Mutating a nanobody against a RelE/ParE family toxin

The target is a type II toxin-antitoxin system RelE/ParE family toxin from the Rhizobium/Agrobacterium group.

Target sequence: MGADGEREFRISPFAQRDLEDIWSFTVDKWSWEQAGKYHADLLRVFAQLVSGQMKGREVDVRTGYRKYPVGSHFVFYRPRSYGIEIIRVLHRRMDVSRHL

Starting nanobody, numbered sequentially along the chain: QVQLVESGGGLVQAGGSLRLSCAASGRTFRILMMGWFRQAPGKEREFVAAIGWSRGTPYYADSVKGRFTISRDNAKNTVYLQMNSLKPEDTAVYYCAAWTYYGDYGDFNLEPEYWGQGTQVTVSS

Predicted complex (target, then binder):
């Protein structure tokens, strides 16, 4: 589509699975309501990253990727022509080199 | 955006079974989860069941566990609710609902972003 479209975030297939796993874990650990609130927080951060209100740090092990913390997770993303691509949403304790 | 159309409601005797369907159309690649809520006369709408779109993880309200089964067919963008061992208390309008990855920024209020028109389920004794 034309270059004048609004910039957007798009969620990779792996990140979609990460988000469902996070929802499931949060429901099991706390509640449906907490899962919804945490999901909303993640989406708000995705929007802020695409708009430039927030900017992640460069990822040491993968040039071109950035990470931004949200709660207990890091959002990993990269720039794309349409805005940003959400690559993964990984728990802060995960070994990034094994999952990127 | 996303449109949801329910079908399969009707009148059934207590102890019977009914299968609801909900077909999604439009920008369906946005769907995170789909599910069902119900509303009986004079009561607030209540959660019944949901299923995650990527992993197929099901969730159920306590009142329906063991009796209802939610499933999905991603190729048809359709979710199903198999309702067994129906009770008069299950009488309600059943609404299909969807949560998306791309909901309104800052407007997520713990409720699904898209809703169907509802289908009546009536369980007689």
């Amino acid at each position: 589509m034309g270059a004048d479209g609004e910039r957007e975030f798009r969620i990779s297939p792996f990140a979609q699975r990460d988000l469902e796993d996070i929802w499931s874990f949060t429901v099991d650990k706390w509640s449906w309501e907490q899962a919804g609130k945490y999901h909303a927080d993640l989406l708000r951060v995705f929007a802020q990253l695409v708009s430039g209100q927030m900017k992640g740090r460069e990822v040491d092990v993968r040039t071109g990727y950035r990470k931004y913390p949200v709660g207990s997770h890091f959002v990993f993303y990269r720039p794309r022509s349409y805005g940003i691509e959400i690559i993964r949403v990984l728990h802060r304790r995960m070994d990034v080199s094994r999952h990127l | 955006q996303v449109q949801l159309v329910e079908s399969g409601g009707g009148l059934v005797q207590a102890g019977g079974s009914l299968r609801l369907s909900c077909a999604a159309s439009g920008r369906t690649f946005r769907i995170l989860m789909m599910g069902w809520f119900r509303q009986a006369p004079g009561k607030e709408r209540e959660f019944v069941a949901a299923i995650g779109w990527s992993r197929g993880t099901p969730y159920y309200a306590d009142s329906v566990k063991g009796r209802f089964t939610i499933s999905r067919d991603n190729a048809k963008n359709t979710v199903y609710l198999q309702m067994n061992s129906l009770k008069p208390e299950d009488t309600a309008v059943y609404y299909c609902a969807a949560w998306t990855y791309y909901g309104d920024y800052g407007d997520f209020n713990l409720e699904p972003e898209y809703w169907g028109q509802g289908t009546q389920v009536t369980v007689s004794s």

All structures and binding changes here are a computer model's predictions, not measurements.

What happens with glycine in place of Arg55? This CDR2 arginine rests against the target's Arg17, despite their like charges, and Glu20. It also forms a salt bridge with the target's Asp21 and a backbone hydrogen bond to Glu20. The mutant is predicted to bind much more weakly. No reliable pose emerges, but losing the salt bridge and loosening the loop are plausible causes.

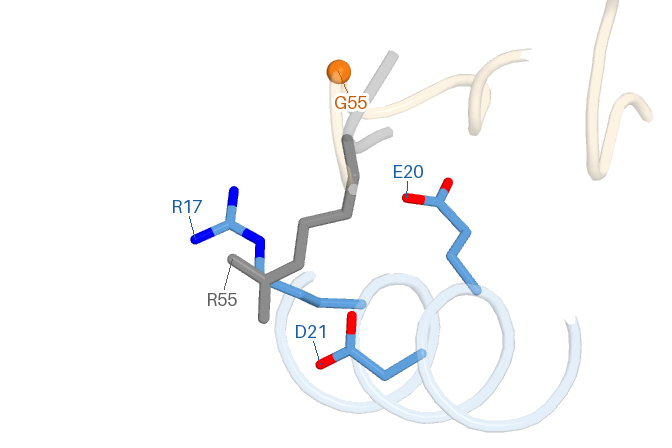
Glycine in place of Arg55 near the target's Arg17, Glu20 and Asp21, with the old side chain gray, the new residue orange and target residues blue. These views use one predicted model apiece and draw its polar contacts as dashes; some don't hold up in repeat predictions, and the text doesn't count them.

What about aspartate in place of Thr57, whose backbone also hydrogen bonds to the target's Glu20? Predicted binding is far weaker, again with no trustworthy pose. A negative charge so near that glutamate would probably be repelled.

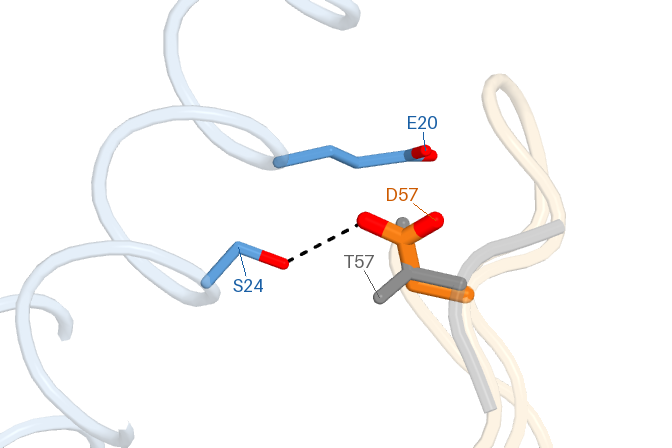
Aspartate in place of Thr57, with the target's Glu20 and Ser24.

Tyr59, further along CDR2, lies against the target's Trp23, Ser24, Val27 and Trp32. How does isoleucine fare in its place? The mutation is predicted to weaken binding. Isoleucine reaches only Trp23 and Val27, and the binder's Met33 also loses the target's Trp32, suggesting that this patch needs the ring's breadth.

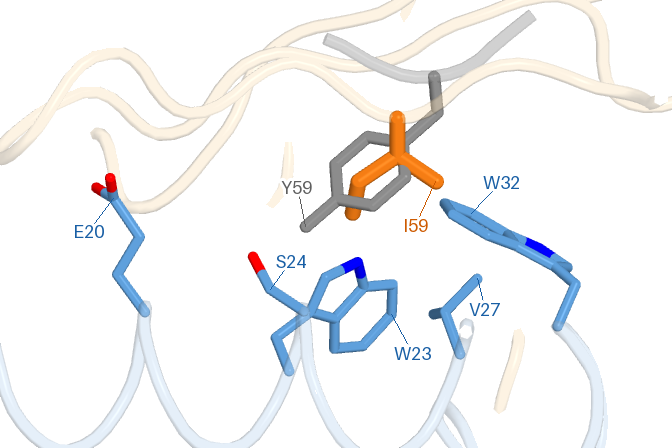
Isoleucine in place of Tyr59, with the target's Glu20, Trp23, Ser24, Val27 and Trp32.

In CDR3, Tyr101 contacts the target's Ile11, Gln16 and Leu19. What does tryptophan do in its place? Predicted binding hardly changes. The larger ring adds the target's His39, but the binder's Phe47 and Ala50 come away from the target's Trp32, so gains and losses may cancel. The starting design remains the current lead.

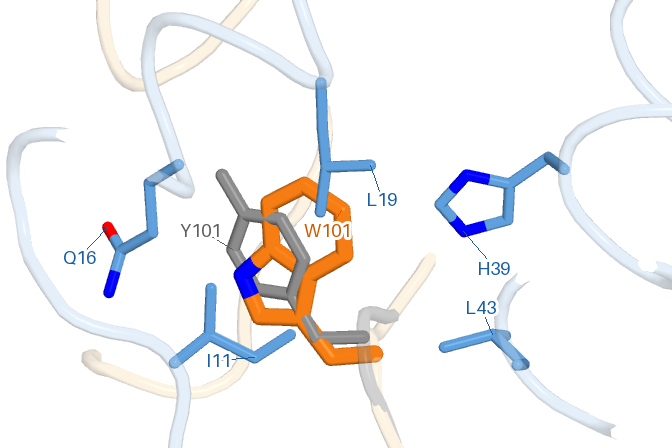
Tryptophan in place of Tyr101, with the target's Ile11, Gln16, Leu19, His39 and Leu43.

What follows from lysine in place of Phe108, a CDR3 residue resting on the target's Ala40? This mutant is predicted to bind more tightly and becomes the current lead. Lysine makes no lasting contact with the target, while the binder's Leu110 gains the target's Trp32. The loop may settle better, though the contacts offer no clear explanation.

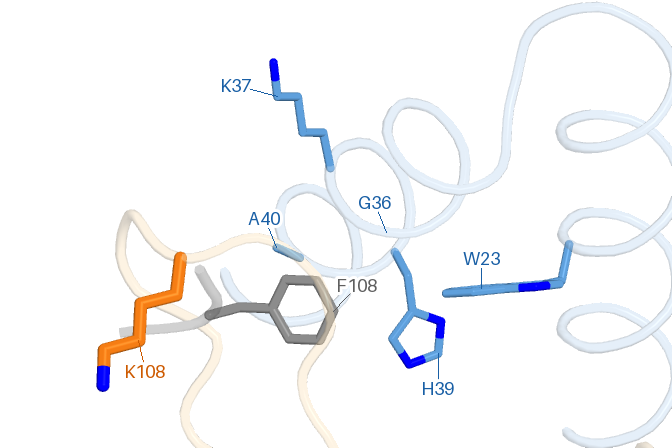
Lysine in place of Phe108, with the target's Trp23, Gly36, Lys37, His39 and Ala40.

Gly52 in CDR2 only grazes the target's Glu20. What if we put leucine in its place? The mutation is predicted to strengthen binding, and it is carried forward. Leucine nestles against the target's Glu20 and Trp23, probably filling empty space. That seems to outweigh the loss of backbone hydrogen bonds to Glu20 from the binder's Gly56 and Thr57.

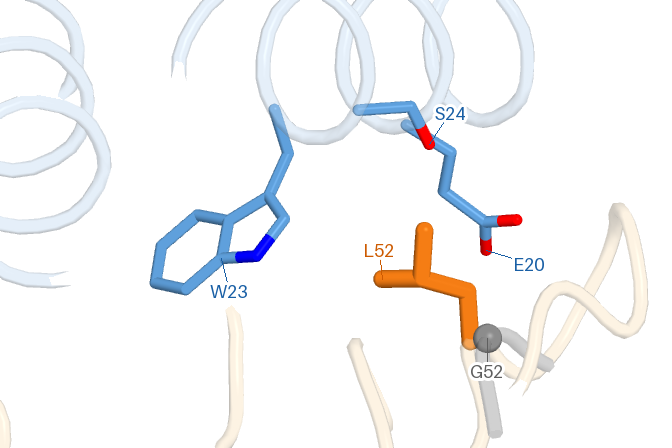
Leucine in place of Gly52, with the target's Glu20, Trp23 and Ser24.

Returning to Tyr101, still against the target's Ile11, Gln16 and Leu19, what would phenylalanine do in its place? Tighter binding is predicted, making this the current lead. The ring trades Ile11 for the target's Glu20, and its backbone hydrogen bonds to the target's His39. The binder's Ser54 also gains a hydrogen bond to Glu20. Without the hydroxyl, the residue may fit this partly nonpolar site more easily.

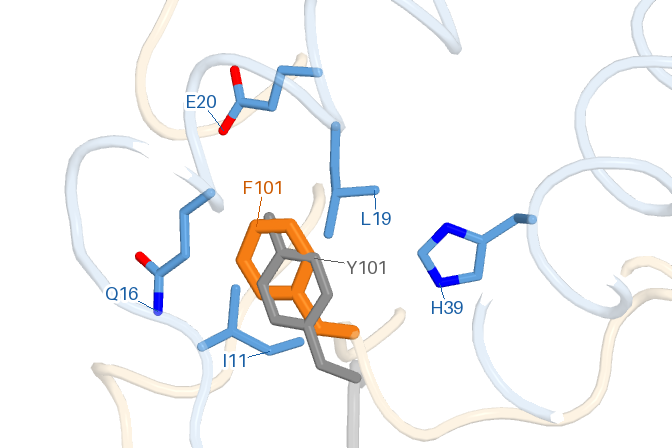
Phenylalanine in place of Tyr101, with the target's Ile11, Gln16, Leu19, Glu20 and His39.

What comes of serine in place of Gly106, which in CDR3 skims the target's Gly36, Lys37 and Ala40? The model predicts about the same binding, and the mutation is left behind. Serine is just as loosely engaged, apparently offering the target little that is new.

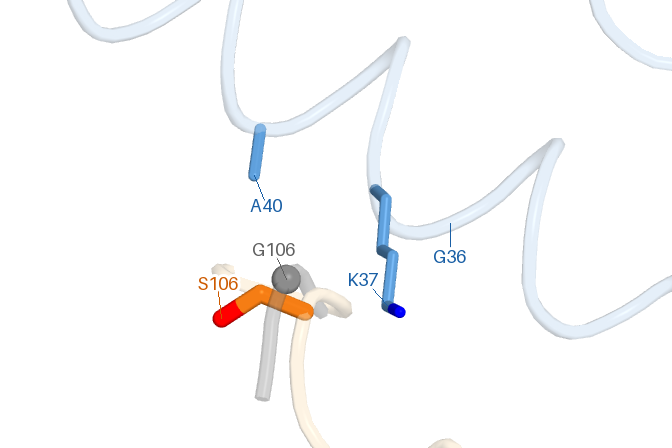
Serine in place of Gly106, with the target's Gly36, Lys37 and Ala40.

Tyr102 in CDR3 lies on a strand of the target, at Phe9 and Ile11. How does isoleucine do in its place? Predicted binding is essentially unchanged, so tyrosine stays. Isoleucine merely brushes the target's Phe9 and Leu43, but new contacts elsewhere, including a backbone hydrogen bond from the binder's Ile31 to the target's Gln16, may compensate.

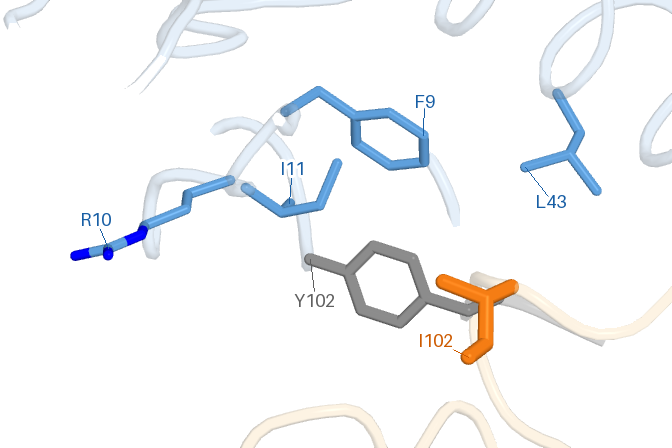
Isoleucine in place of Tyr102, with the target's Phe9, Arg10, Ile11 and Leu43.

And phenylalanine in place of Tyr102, on that same Phe9 and Ile11 patch? This mutant is predicted to bind more weakly. It holds Phe9 and loses Ile11. Yet isoleucine also lacked the hydroxyl and lost Ile11 without a penalty, so the contacts leave the difference unexplained.

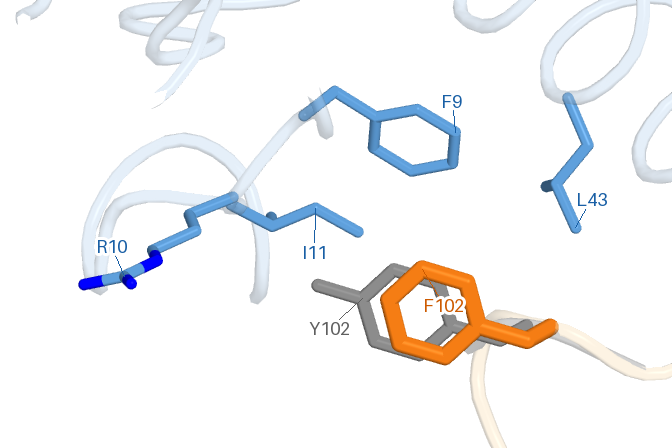
Phenylalanine in place of Tyr102, with the target's Phe9, Arg10, Ile11 and Leu43.

The binder's Phe101 touches the target's Gln16, Leu19 and Glu20, with a backbone hydrogen bond to His39. What happens with leucine in its place? The change is predicted to strengthen binding and joins the current lead. Leucine keeps that bond and packs against the target's Ile11 and Gln16. In CDR1, Arg30 now hydrogen bonds to Gln16 and the Ile11 backbone, and the Ile31 backbone bonds to Gln16. A smaller nonpolar side chain may let that loop approach.

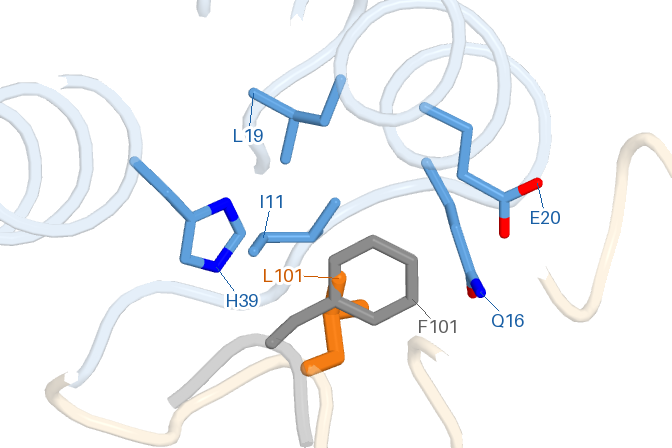
Leucine in place of Phe101, with the target's Ile11, Gln16, Leu19, Glu20 and His39.

Ser54 in CDR2 sits against the target's Gln16, its backbone bonded to Glu20. What would asparagine do in its place? Weaker binding is predicted. Asparagine adds a hydrogen bond to Glu20 but leaves Gln16, while the binder's Arg30 loses its bonds and Leu32 slips off the target's His39. The local gain seems to come at the expense of CDR1.

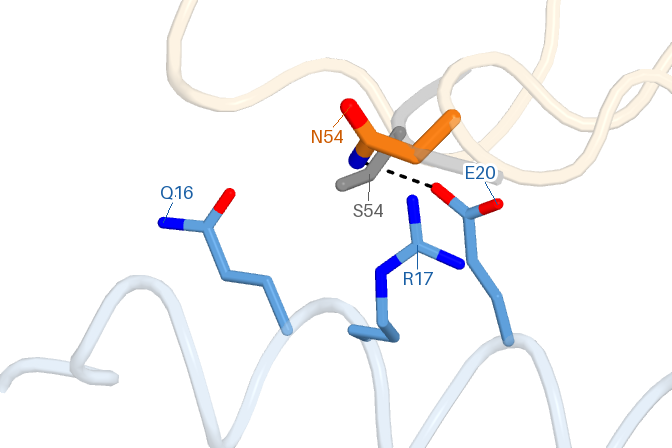
Asparagine in place of Ser54, with the target's Gln16, Arg17 and Glu20.

What about phenylalanine in place of Leu110, which in CDR3 contacts the target's Trp23 and Trp32? Binding is predicted to stay much the same, and leucine is retained. The ring meets the target's Trp23, Gly36 and His39, but the binder's Tyr105 loses Trp23 and Gly36. One residue may simply be taking over another's contacts.

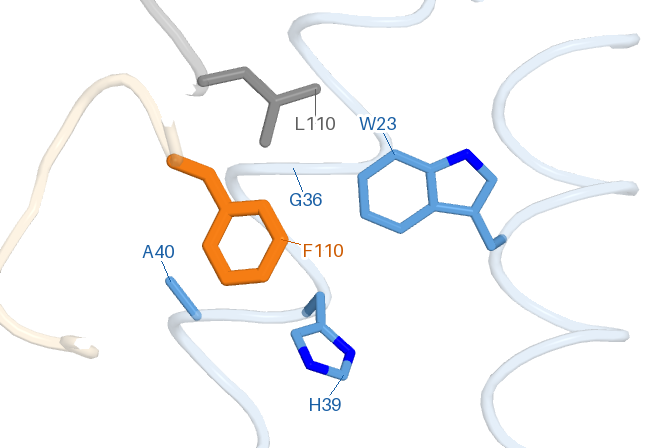
Phenylalanine in place of Leu110, with the old binder laid onto the new pose and the target's Trp23, Gly36, His39 and Ala40 shown.

The binder's Leu101 packs against the target's Ile11 and Gln16 and bonds through its backbone to His39. How does alanine fare in its place? The mutant is predicted to bind more weakly. Only the backbone bond survives at this position, and the binder's Arg30 loses its bond to Gln16. Taken with the rings tried here, this suggests the site prefers a medium-sized nonpolar side chain.

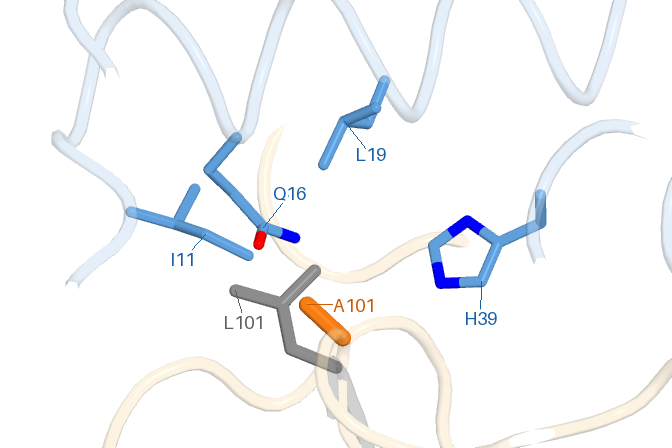
Alanine in place of Leu101, with the target's Ile11, Gln16, Leu19 and His39.

What does tryptophan do in place of Leu110, against the target's Trp23 and Trp32? It makes no clear difference to predicted binding and is not kept. The new ring touches only Trp32, and the binder's Tyr105 again loses Trp23. Extra bulk here seems tolerated but unrewarded.

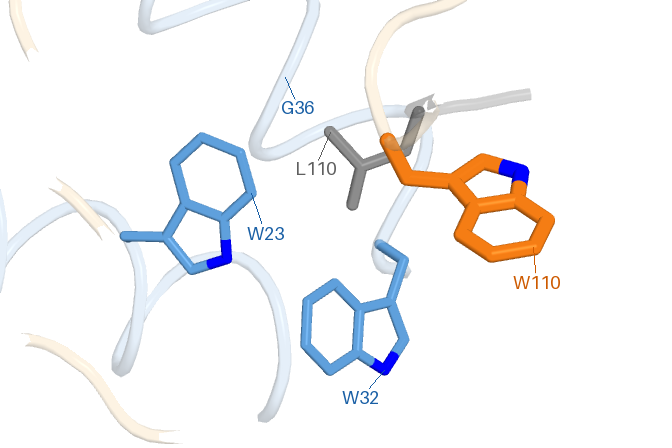
Tryptophan in place of Leu110, with the target's Trp23, Trp32 and Gly36.

In CDR1, Leu32 leans on the target's Trp23 and His39. What if valine stands in its place? The mutation is predicted to weaken binding greatly. Valine touches the target's Glu20 instead, and the binder's Arg30 loses its hydrogen bonds. Leucine's extra reach probably anchors the loop.

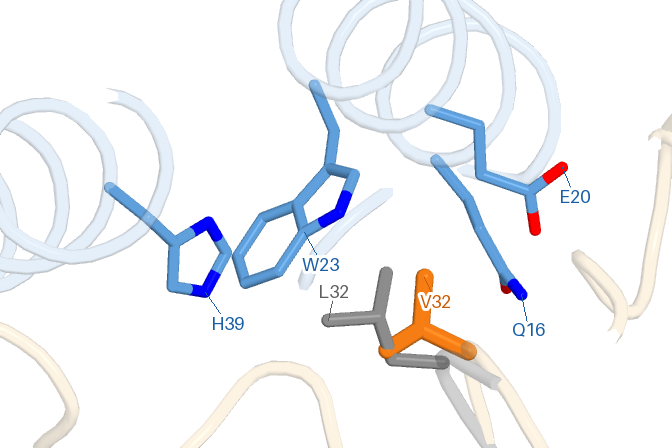
Valine in place of Leu32, with the target's Gln16, Glu20, Trp23 and His39.

What happens with leucine in place of Arg30, the CDR1 residue that hydrogen bonds to the target's Gln16 and Ile11 backbone? Predicted binding weakens. Leucine finds no stable contact, and the binder's Leu32 loses the target's His39. A nonpolar side chain cannot donate those bonds, which likely explains the cost.

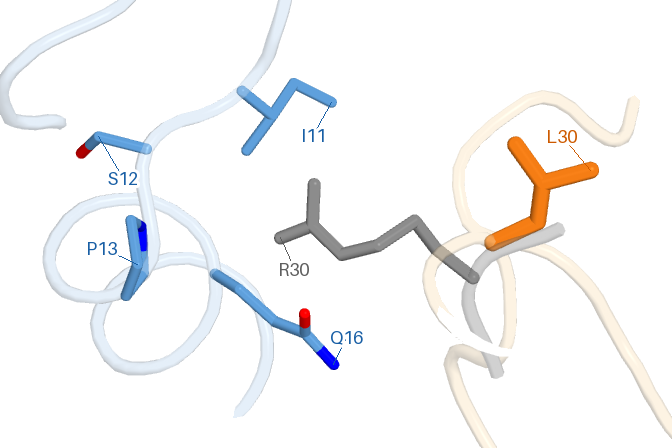
Leucine in place of Arg30, with the target's Ile11, Ser12, Pro13 and Gln16.

The binder's Tyr59 now hydrogen bonds to the target's Ser24 and rests on its Trp32. How does valine do in its place? This mutant is predicted to bind more weakly. It keeps Trp32 but loses the Ser24 bond. As with isoleucine, a short branched side chain seems unable to span both.

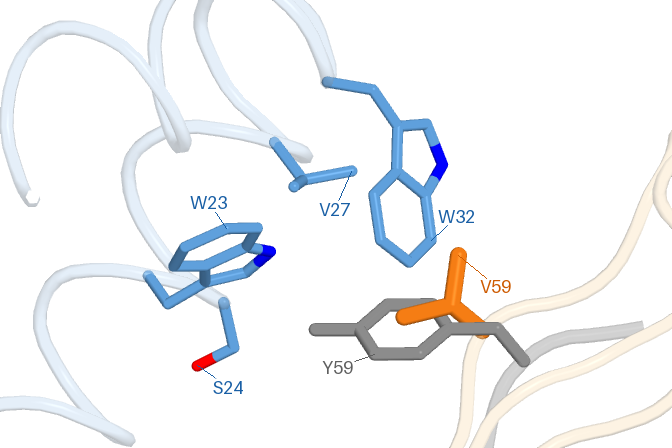
Valine in place of Tyr59, with the target's Trp23, Ser24, Val27 and Trp32.

Asp104 in CDR3 scarcely reaches the target's Ala40. What would tryptophan do in its place? Predicted binding stays about level, and aspartate remains. Tryptophan lies against the target's Ala40 and Arg44, but the binder's Tyr105 loses the target's Trp23, perhaps offsetting the gain.

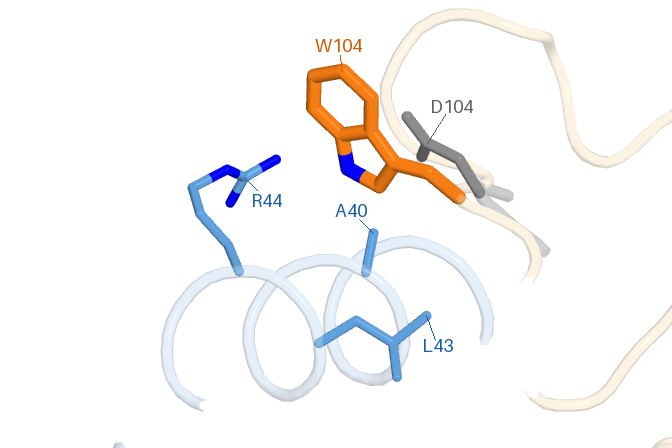
Tryptophan in place of Asp104, with the target's Ala40, Leu43 and Arg44.

The best design overall has leucine in place of Gly52, leucine in place of Tyr101 and lysine in place of Phe108. It is predicted to bind much more tightly than the starting nanobody, with a confidently modelled interface.

Final sequence: QVQLVESGGGLVQAGGSLRLSCAASGRTFRILMMGWFRQAPGKEREFVAAILWSRGTPYYADSVKGRFTISRDNAKNTVYLQMNSLKPEDTAVYYCAAWTLYGDYGDKNLEPEYWGQGTQVTVSS

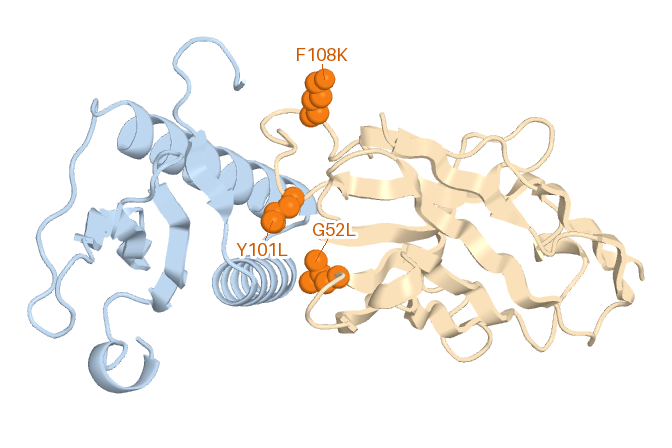
The final complex, with the target pale blue, the binder pale orange and the side chains that differ from the start as orange spheres.

So what does this target want from a binder? The predictions favor nonpolar packing around its helical Trp23, Trp32 and His39, supplied by the binder's Leu32, Met33, Leu52, Tyr105 and Leu110, with Tyr59 spanning the target's Ser24 and Trp32. Leucine does best among the residues tried at binder position 101, beside Tyr102 on the target's strand. The polar contacts call for arginine at binder position 55 facing the target's Asp21, CDR2 backbone bonds to its Glu20, a small serine at 54, and arginine at 30 reaching the target's Gln16 and Ile11. Lysine is preferred to phenylalanine at 108, for unclear reasons.

The predictions argue against a negative charge at binder position 57, shorter side chains at 32, 55 or 59, and trimming 101 to alanine. Larger residues at 104, 106 and 110 bring no predicted benefit, and a new contact appears to be worth little when it costs a neighbor its own.